Substitutions in a nanobody against a DUF4397 domain-containing protein

The target was a DUF4397 domain-containing protein from Lachnospiraceae, or possibly one domain of it.

Target sequence: MMDFDQEDYGLIADSEEERSIGPFARVRFMHAASGYGPMNIHVDDLAVNQLNFGTASTFATIPDGFAMVTISSSRMPRVALIRRNMLFPAGSVLTAVIVNSPDGLDLKLIPEL

Starting nanobody, numbered sequentially along the chain: QVQLQESGGGLVQAGESLRLSCAASGGTSRLKAAGWFRQAPGKEREFVASILLAIDVPYAMDFVKGRFTISRDNSKNTLYLQMNSLKPEDTAVYYCAASGNVVFLITDEQADYWGQGTQVTVSS

Backbone model:
């Protein structure tokens, strides 16, 4: 029997999997960067505004493939703190975590499945 | 089933240090987050610190920032809370908590598993 780490949880991905088996990915963002205020995130047409430290957005569906991810402070939304071209594989369910780094901020991905 | 066991609590004087341990067993590979809460007499249980296990990213409340450090051992089956510069206000029962979801564990509802608690008492 294959070991599916997430089988025990009955993840939302099971329902999403049935309805979204086309060329899509699911992503949400978490703000885990201590010392930073609320953040805005843009990925193509997806926008998350006022993401507070210690919180996560809802999951959104985006096309698979690469997309430019821009993260800025909500107080200075036109100034990018992170601007990174990222690959979103078809069928993936990802939590992208904004974290502190020695150079300011970093973005780390956690697969949900 | 996941089981969590705290240890390391006790009586200390203000300004001293204490390290709490939380040993996890029973299917721990499915855990995505772990952390510490505390409950002082007559108060609601409050979040102290947590760690996202997949990426080792800690998250802590401002009231303990700089004094408390969350960490885990190389086996990743034991979670620690190093508590320095303790104050009488830190007196509480400290609970280890964990979740199978990618969450910060900042509310009680986000925790799937709880330990029994260990008492920390800080005297003047």
């Amino acid at each position: 029997m294959m070991d599916f780490d997430q089988e025990d949880y009955g993840l939302i991905a099971d329902s999403e999997e049935e309805r979204s088996i086309g060329p899509f990915a699911r992503v949400r963002f978490m703000h885990a960067a201590s010392g930073y205020g609320p953040m805005n995130i843009h990925v193509d047409d997806l926008a998350v505004n006022q993401l507070n430290f210690g919180t996560a957005s809802t999951f959104a569906t985006i096309p698979d493939g690469f997309a430019m991810v821009t993260i800025s402070s909500s107080r200075m939304p036109r100034v990018a703190l992170i601007r990174r071209n990222m690959l979103f594989p078809a069928g993936s369910v990802l939590t992208a975590v904004i974290v502190n780094s020695p150079d300011g901020l970093d973005l780390k991905l956690i697969p949900e499945l | 089933q996941v089981q969590l066991q705290e240890s390391g609590g006790g009586l200390v004087q203000a300004g001293e240090s204490l390290r709490l341990s939380c040993a996890a067993s029973g299917g721990t590979s499915r855990l995505k987050a772990a952390g510490w809460f505390r409950q002082a007499p007559g108060k609601e249980r409050e979040f102290v610190a947590s760690i996202l296990l997949a990426i080792d990213v800690p998250y802590a409340m401002d009231f303990v920032k700089g004094r408390f450090t969350i960490s885990r051992d190389n086996s990743k089956n034991t979670l620690y809370l190093q508590m320095n510069s303790l104050k009488p206000e830190d007196t509480a029962v400290y609970y280890c908590a964990a979740s199978g979801n990618v969450v910060f564990l900042i509310t009680d509802e986000q925790a799937d598993y709880w330990g029994q608690g260990t008492q920390v008492t800080v005297s003047s």

All structures and outcomes described here were computed, and none was verified by measurement.

Trial 1 changed the binder's Val102 to Glu in CDR3, and the predicted result was a large loss of binding. The valine had rested against target Met30, Thr95, Ile110 and Glu112, with a backbone hydrogen bond to Arg28. With glutamate, the nanobody could not be placed reliably. A negative charge was probably costly in a partly hydrophobic site beside target Glu112.

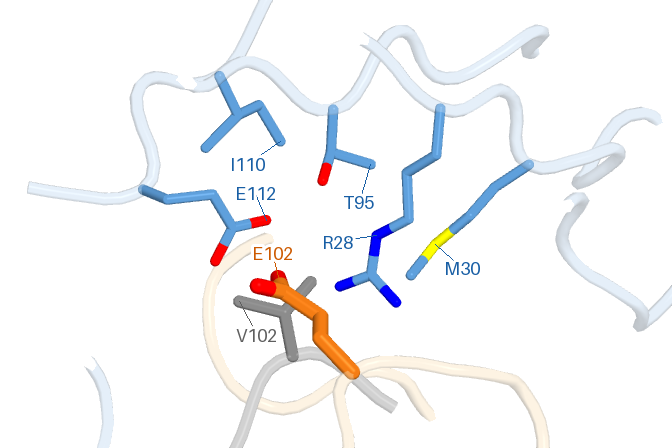
Val102 to Glu, with the old side chain gray, the new one orange, and target Arg28, Met30, Thr95, Ile110 and Glu112 blue. The close-ups each come from a single predicted structure, whose polar contacts are dashed; the description keeps to bonds found in a majority of the models.

Trial 2 changed Arg30 to Asn in CDR1, after which the target was expected to be bound about as well as by the incumbent, still the starting design. Neither side chain made a lasting target contact, which may be why removing the charge mattered little. The substitution was not kept.

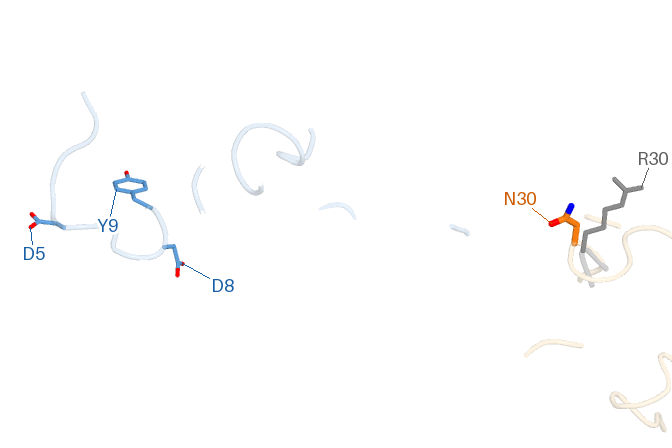
Arg30 to Asn, with target Asp5, Asp8 and Tyr9.

Trial 3 combined Arg30 to Ser with Ile106 to Thr in CDR3. Against the incumbent, predicted binding was far weaker. Binder Arg30 had no stable partner and Ile106 only grazed target Gly54, yet the variant had no dependable bound position. These contacts did not explain the loss, and neither substitution was tested alone.

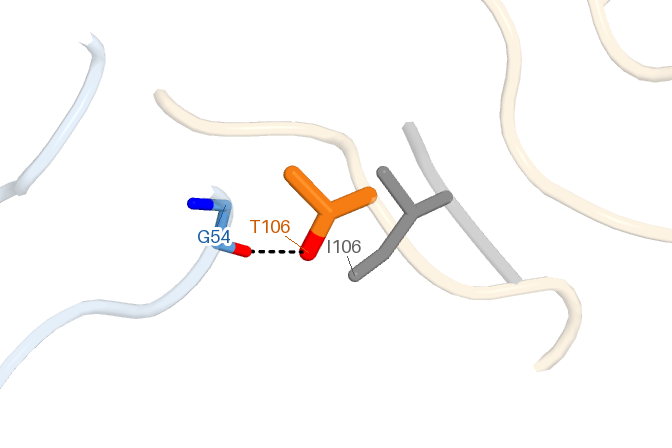
Ile106 to Thr, with target Gly54.

Trial 4 paired Ile55 to Glu in CDR2 with Gly100 to Val in CDR3, which greatly lowered predicted affinity. Ile55 had lain across the target's strand residues Val97, Lys108 and Ile110, while Gly100 made no consistent contact. No convincing complex formed in the model. Burying a carboxylate was a plausible cause, but replacing a flexible glycine could also have distorted CDR3.

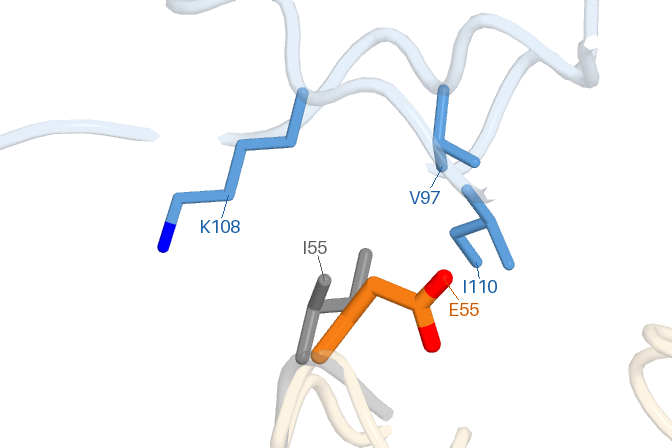
Ile55 to Glu, laid onto the earlier design's pose, with target Val97, Lys108 and Ile110.

Trial 5 changed Val102 to Trp, and modelled binding moved sharply downward. Tryptophan touched target Arg28, Thr95, Val97 and Ile110 and hydrogen-bonded to Glu112, but lacked valine's Met30 contact and backbone bond to Arg28. Binder Tyr59 and Phe104 picked up contacts, while Leu52 left target Val97 and Ile55 left target Lys108. The bulky ring apparently shifted the interface. Together with the glutamate result, this suggested a site suited to a small nonpolar residue.

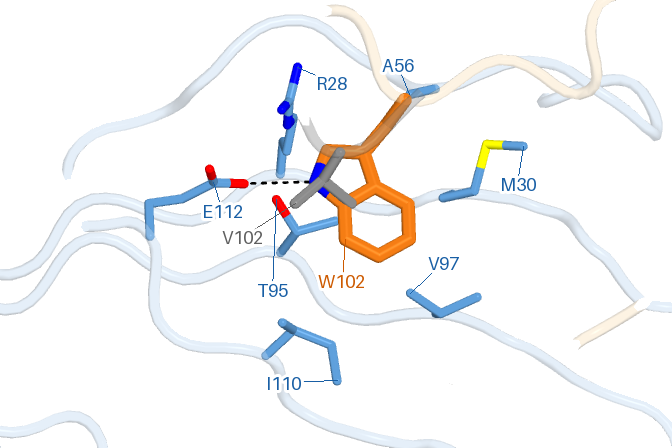
Val102 to Trp, with target residues including Arg28, Met30, Thr95, Val97, Ile110 and Glu112.

Trial 6 changed Phe104 to Leu in CDR3, and the prediction was a gain in binding. Phenylalanine had covered target Met30, His31, Ala32, Gly54 and Thr55, whereas leucine met Ala32 and Phe53. Binder Leu105 now reached target Gly54, and Val102 lost target Glu112. A smaller, more flexible side chain may have fitted these loops more comfortably despite touching less of them. This variant became the incumbent.

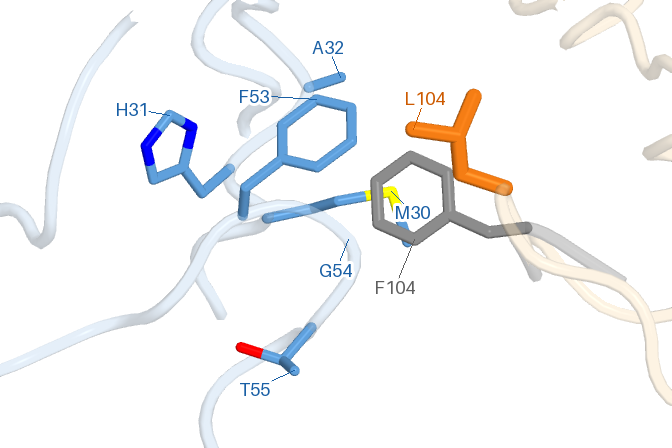
Phe104 to Leu, with target Met30, His31, Ala32, Phe53, Gly54 and Thr55.

Trial 7 changed Ile55 to Thr, and the target was expected to be bound far less well than by the incumbent. Threonine kept target Lys108 and Ile110 but lost Val97. Other contacts rearranged: binder Lys65 gained a hydrogen bond to target Ser34, for example, while Val102 left target Met30. Threonine is branched like isoleucine but shorter and polar, so it probably covered the hydrophobic patch poorly.

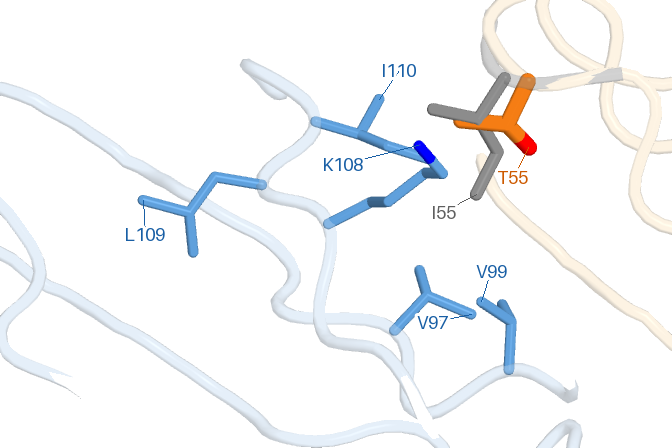
Ile55 to Thr, with target Val97, Val99, Lys108, Leu109 and Ile110.

Trial 8 changed Ala54 to Ile in CDR2. Compared with the incumbent, computed binding was roughly equivalent. Both residues leaned on target Ile110, and the added bulk found no new partner. Alanine was retained.

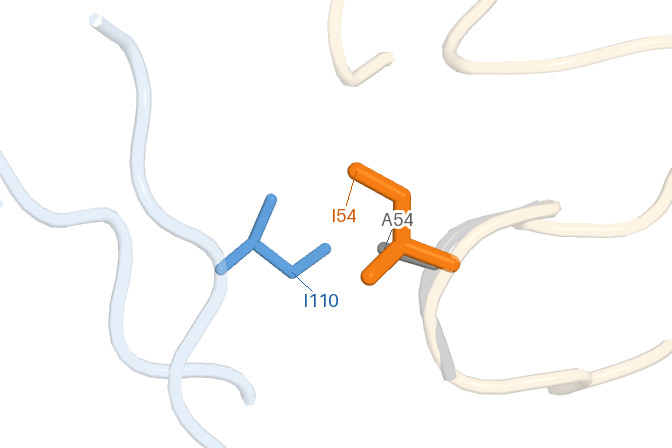
Ala54 to Ile, with target Ile110.

Trial 9 changed Ile55 to Trp, which cut predicted affinity severely. Where isoleucine had fitted against target Val97, Lys108 and Ile110, tryptophan left the nanobody without a credible placement. Hydrophobicity alone seemed insufficient here, and the indole was probably too large.

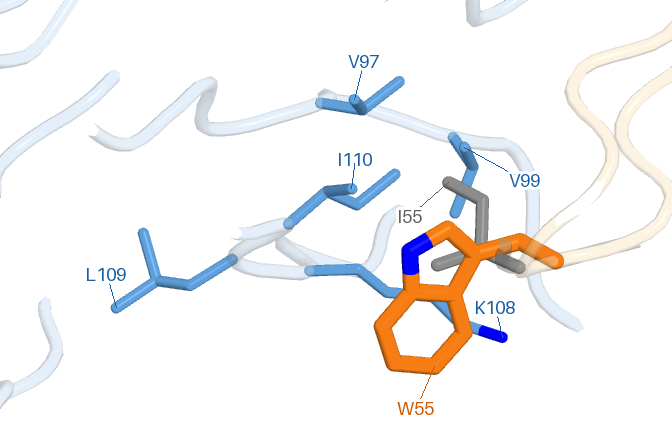
Ile55 to Trp, with target Val97, Val99, Lys108, Leu109 and Ile110.

Trial 10 combined Ile55 to Arg with Val103 to Pro in CDR3, and modelled binding fell steeply. No reliable complex emerged. Arginine would have brought a positive charge to isoleucine's site beside target Lys108. Val103 had only brushed target Met30, but proline could have constrained the backbone between binder Val102 and Leu104. Either substitution might have been responsible.

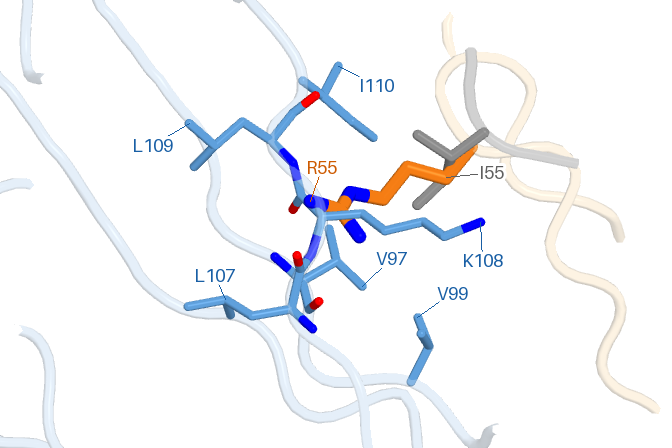
Ile55 to Arg, laid onto the earlier design's pose, with target residues including Val97, Lys108 and Ile110.

Trial 11 paired Tyr59 to Phe in CDR2 with Val103 to Leu, for a predicted gain in binding. Tyrosine had contacted target Phe53, and phenylalanine reached Gly54 as well. Leu103, like valine, only skimmed target Met30. Binder Leu52 gained target Ile110, Val102 regained target Glu112, Leu104 traded target Phe53 for Met30, and Leu105 left target Gly54. Losing the hydroxyl may have let the interface settle, although this trial alone could not apportion credit. Both substitutions entered the incumbent.

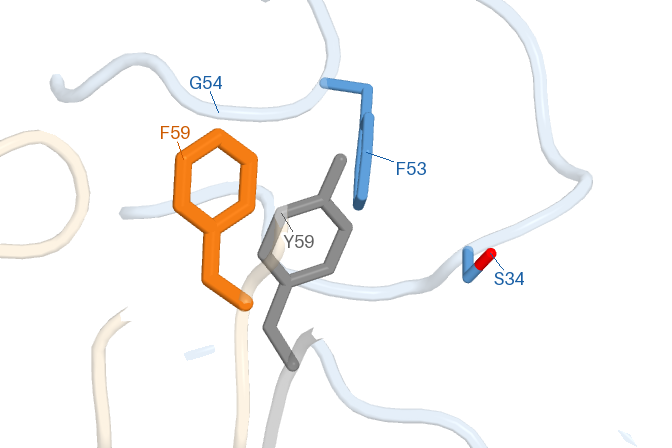
Tyr59 to Phe, with target Ser34, Phe53 and Gly54.

Trial 12 combined Lys32 to Met in CDR1 with Ile55 to Leu, after which the target was expected to be bound much more weakly. Binder position 32 exchanged a faint contact with target Glu112 for one with Ile110. Leu55 kept isoleucine's partners, but binder Leu52 and Ala54 both lost target Ile110. Different branching may have displaced CDR2, or the positive charge near target Glu112 may have mattered. The two effects were not separated.

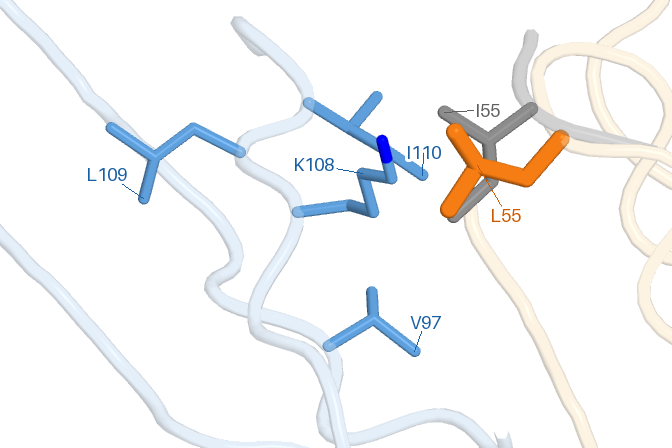
Ile55 to Leu, with target Val97, Lys108, Leu109 and Ile110.

Trial 13 changed Ala54 to Phe. Relative to the incumbent, predicted binding was weaker. The ring made only glancing contact with target Ile110, against which alanine had sat closely. A new hydrogen bond from binder Lys32 to the backbone of target Glu112 did not compensate. Since isoleucine had been tolerated, the limit seemed to be a large, rigid ring.

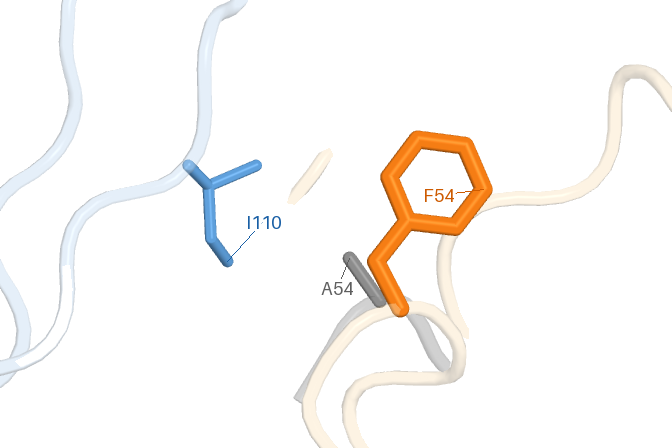
Ala54 to Phe, with target Ile110.

Trial 14 changed Pro58 to Trp in CDR2, which lowered computed affinity. Proline had lightly touched target Ala32, and tryptophan found no lasting partner. Binder Phe59, Val102 and Leu104 lost target Gly54, Glu112 and Met30 respectively, while Leu104 and Leu105 returned to target Phe53 and Gly54. Proline may have helped indirectly by holding the backbone in shape.

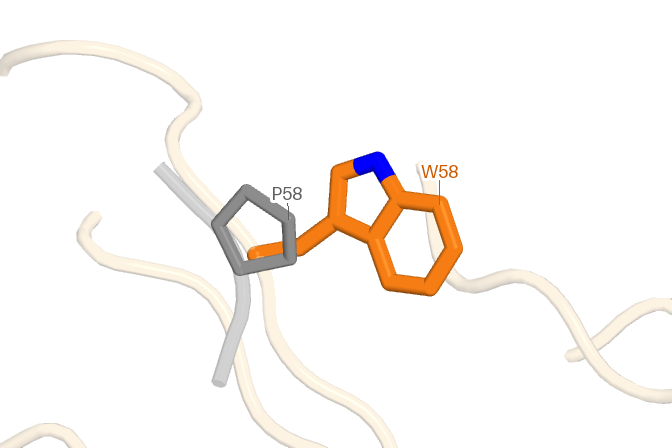
Pro58 to Trp, with no target residue close enough to be drawn.

Trial 15 returned Phe59 to Tyr, and modelled binding moved downward. Tyrosine kept target Phe53 but lost Gly54, and the contacts that binder Leu52, Val102 and Leu104 had gained in trial 11 disappeared. Because Leu103 stayed in place, this isolated a benefit from Phe59, presumably because the hydroxyl fitted poorly beside this target loop.

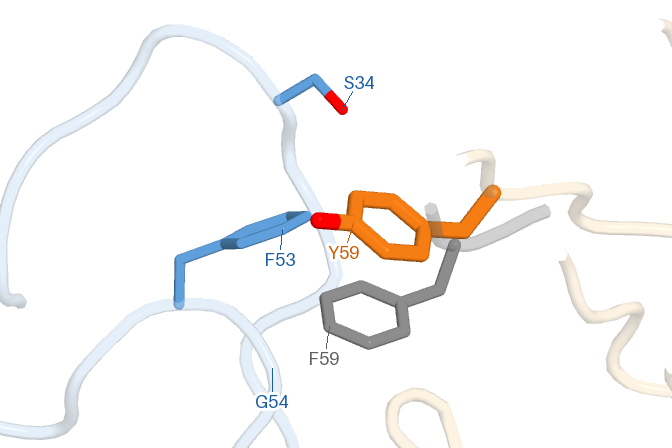
Phe59 to Tyr, with target Ser34, Phe53 and Gly54.

Trial 16 combined Phe59 to Tyr with Leu104 to Phe, and the prediction was a large loss of binding. Binder position 59 lost target Gly54, position 104 lost target Met30, and Leu52 lost target Ile110. The drop exceeded that for tyrosine alone, suggesting an added cost from Phe104.

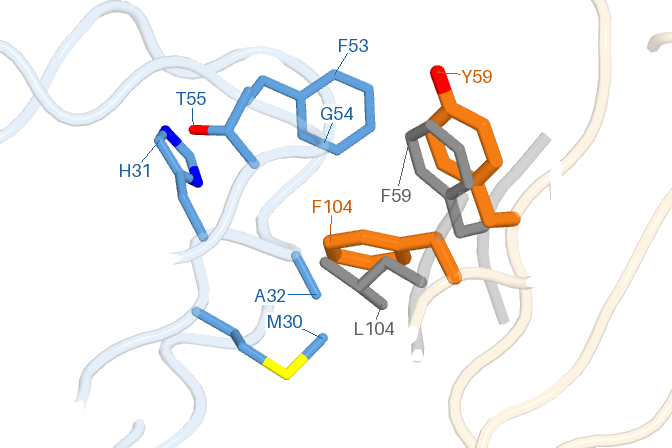
Leu104 to Phe and Phe59 to Tyr, with target Met30, His31, Ala32, Phe53, Gly54 and Thr55.

Trial 17 changed only Leu104 to Phe, and the target was expected to be bound far less well than by the incumbent. The ring kept leucine's target partners, Met30, Ala32 and Gly54, and added Thr55. However, binder Val102 lost target Met30 and Leu52 lost target Ile110. Phenylalanine probably crowded the site at the expense of packing elsewhere.

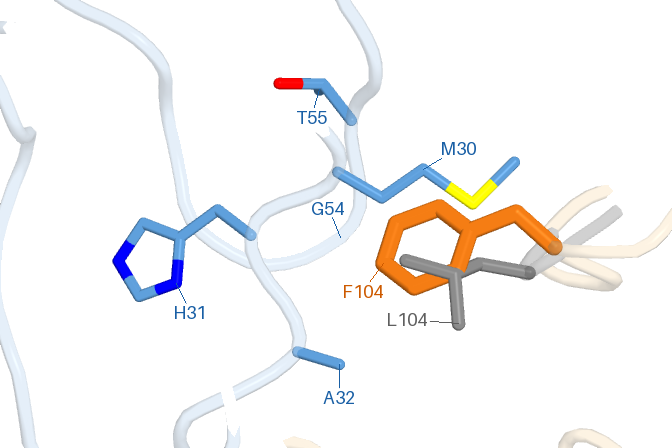
Leu104 to Phe, with target Met30, His31, Ala32, Gly54 and Thr55.

The best design was the incumbent from trial 11, carrying Tyr59 to Phe, Val103 to Leu and Phe104 to Leu. It was predicted to bind far better than the starting nanobody, and its interface was modelled with confidence.

Final sequence: QVQLQESGGGLVQAGESLRLSCAASGGTSRLKAAGWFRQAPGKEREFVASILLAIDVPFAMDFVKGRFTISRDNSKNTLYLQMNSLKPEDTAVYYCAASGNVLLLITDEQADYWGQGTQVTVSS

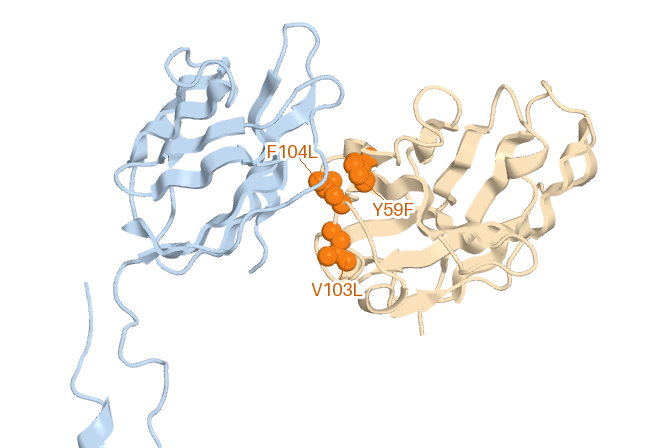
The final complex, with the target pale blue, the binder pale orange and the side chains that differ from the start as orange spheres.

The predictions favored a closely fitted hydrophobic surface built from CDR2 and CDR3. On the target's strands, binder Ile55 covered Val97, Lys108 and Ile110, supported by binder Leu52, Ala54 and Val57. Position 102 was best as a compact valine, lying against target Met30, Thr95, Ile110 and Glu112 with its backbone bonded to Arg28. The target's loops favored phenylalanine at binder position 59, against Phe53 and Gly54, and leucine at 104, against Ala32, Gly54 and nearby Met30. The value of binder Leu103 remained unresolved. The predictions argued against aromatic bulk at binder positions 54, 55, 58, 102 and 104, a hydroxyl at 55 or 59, and a negative charge at 102. Every variant that replaced Ile55 fared far worse, although its charged and leucine replacements were only tried alongside other substitutions.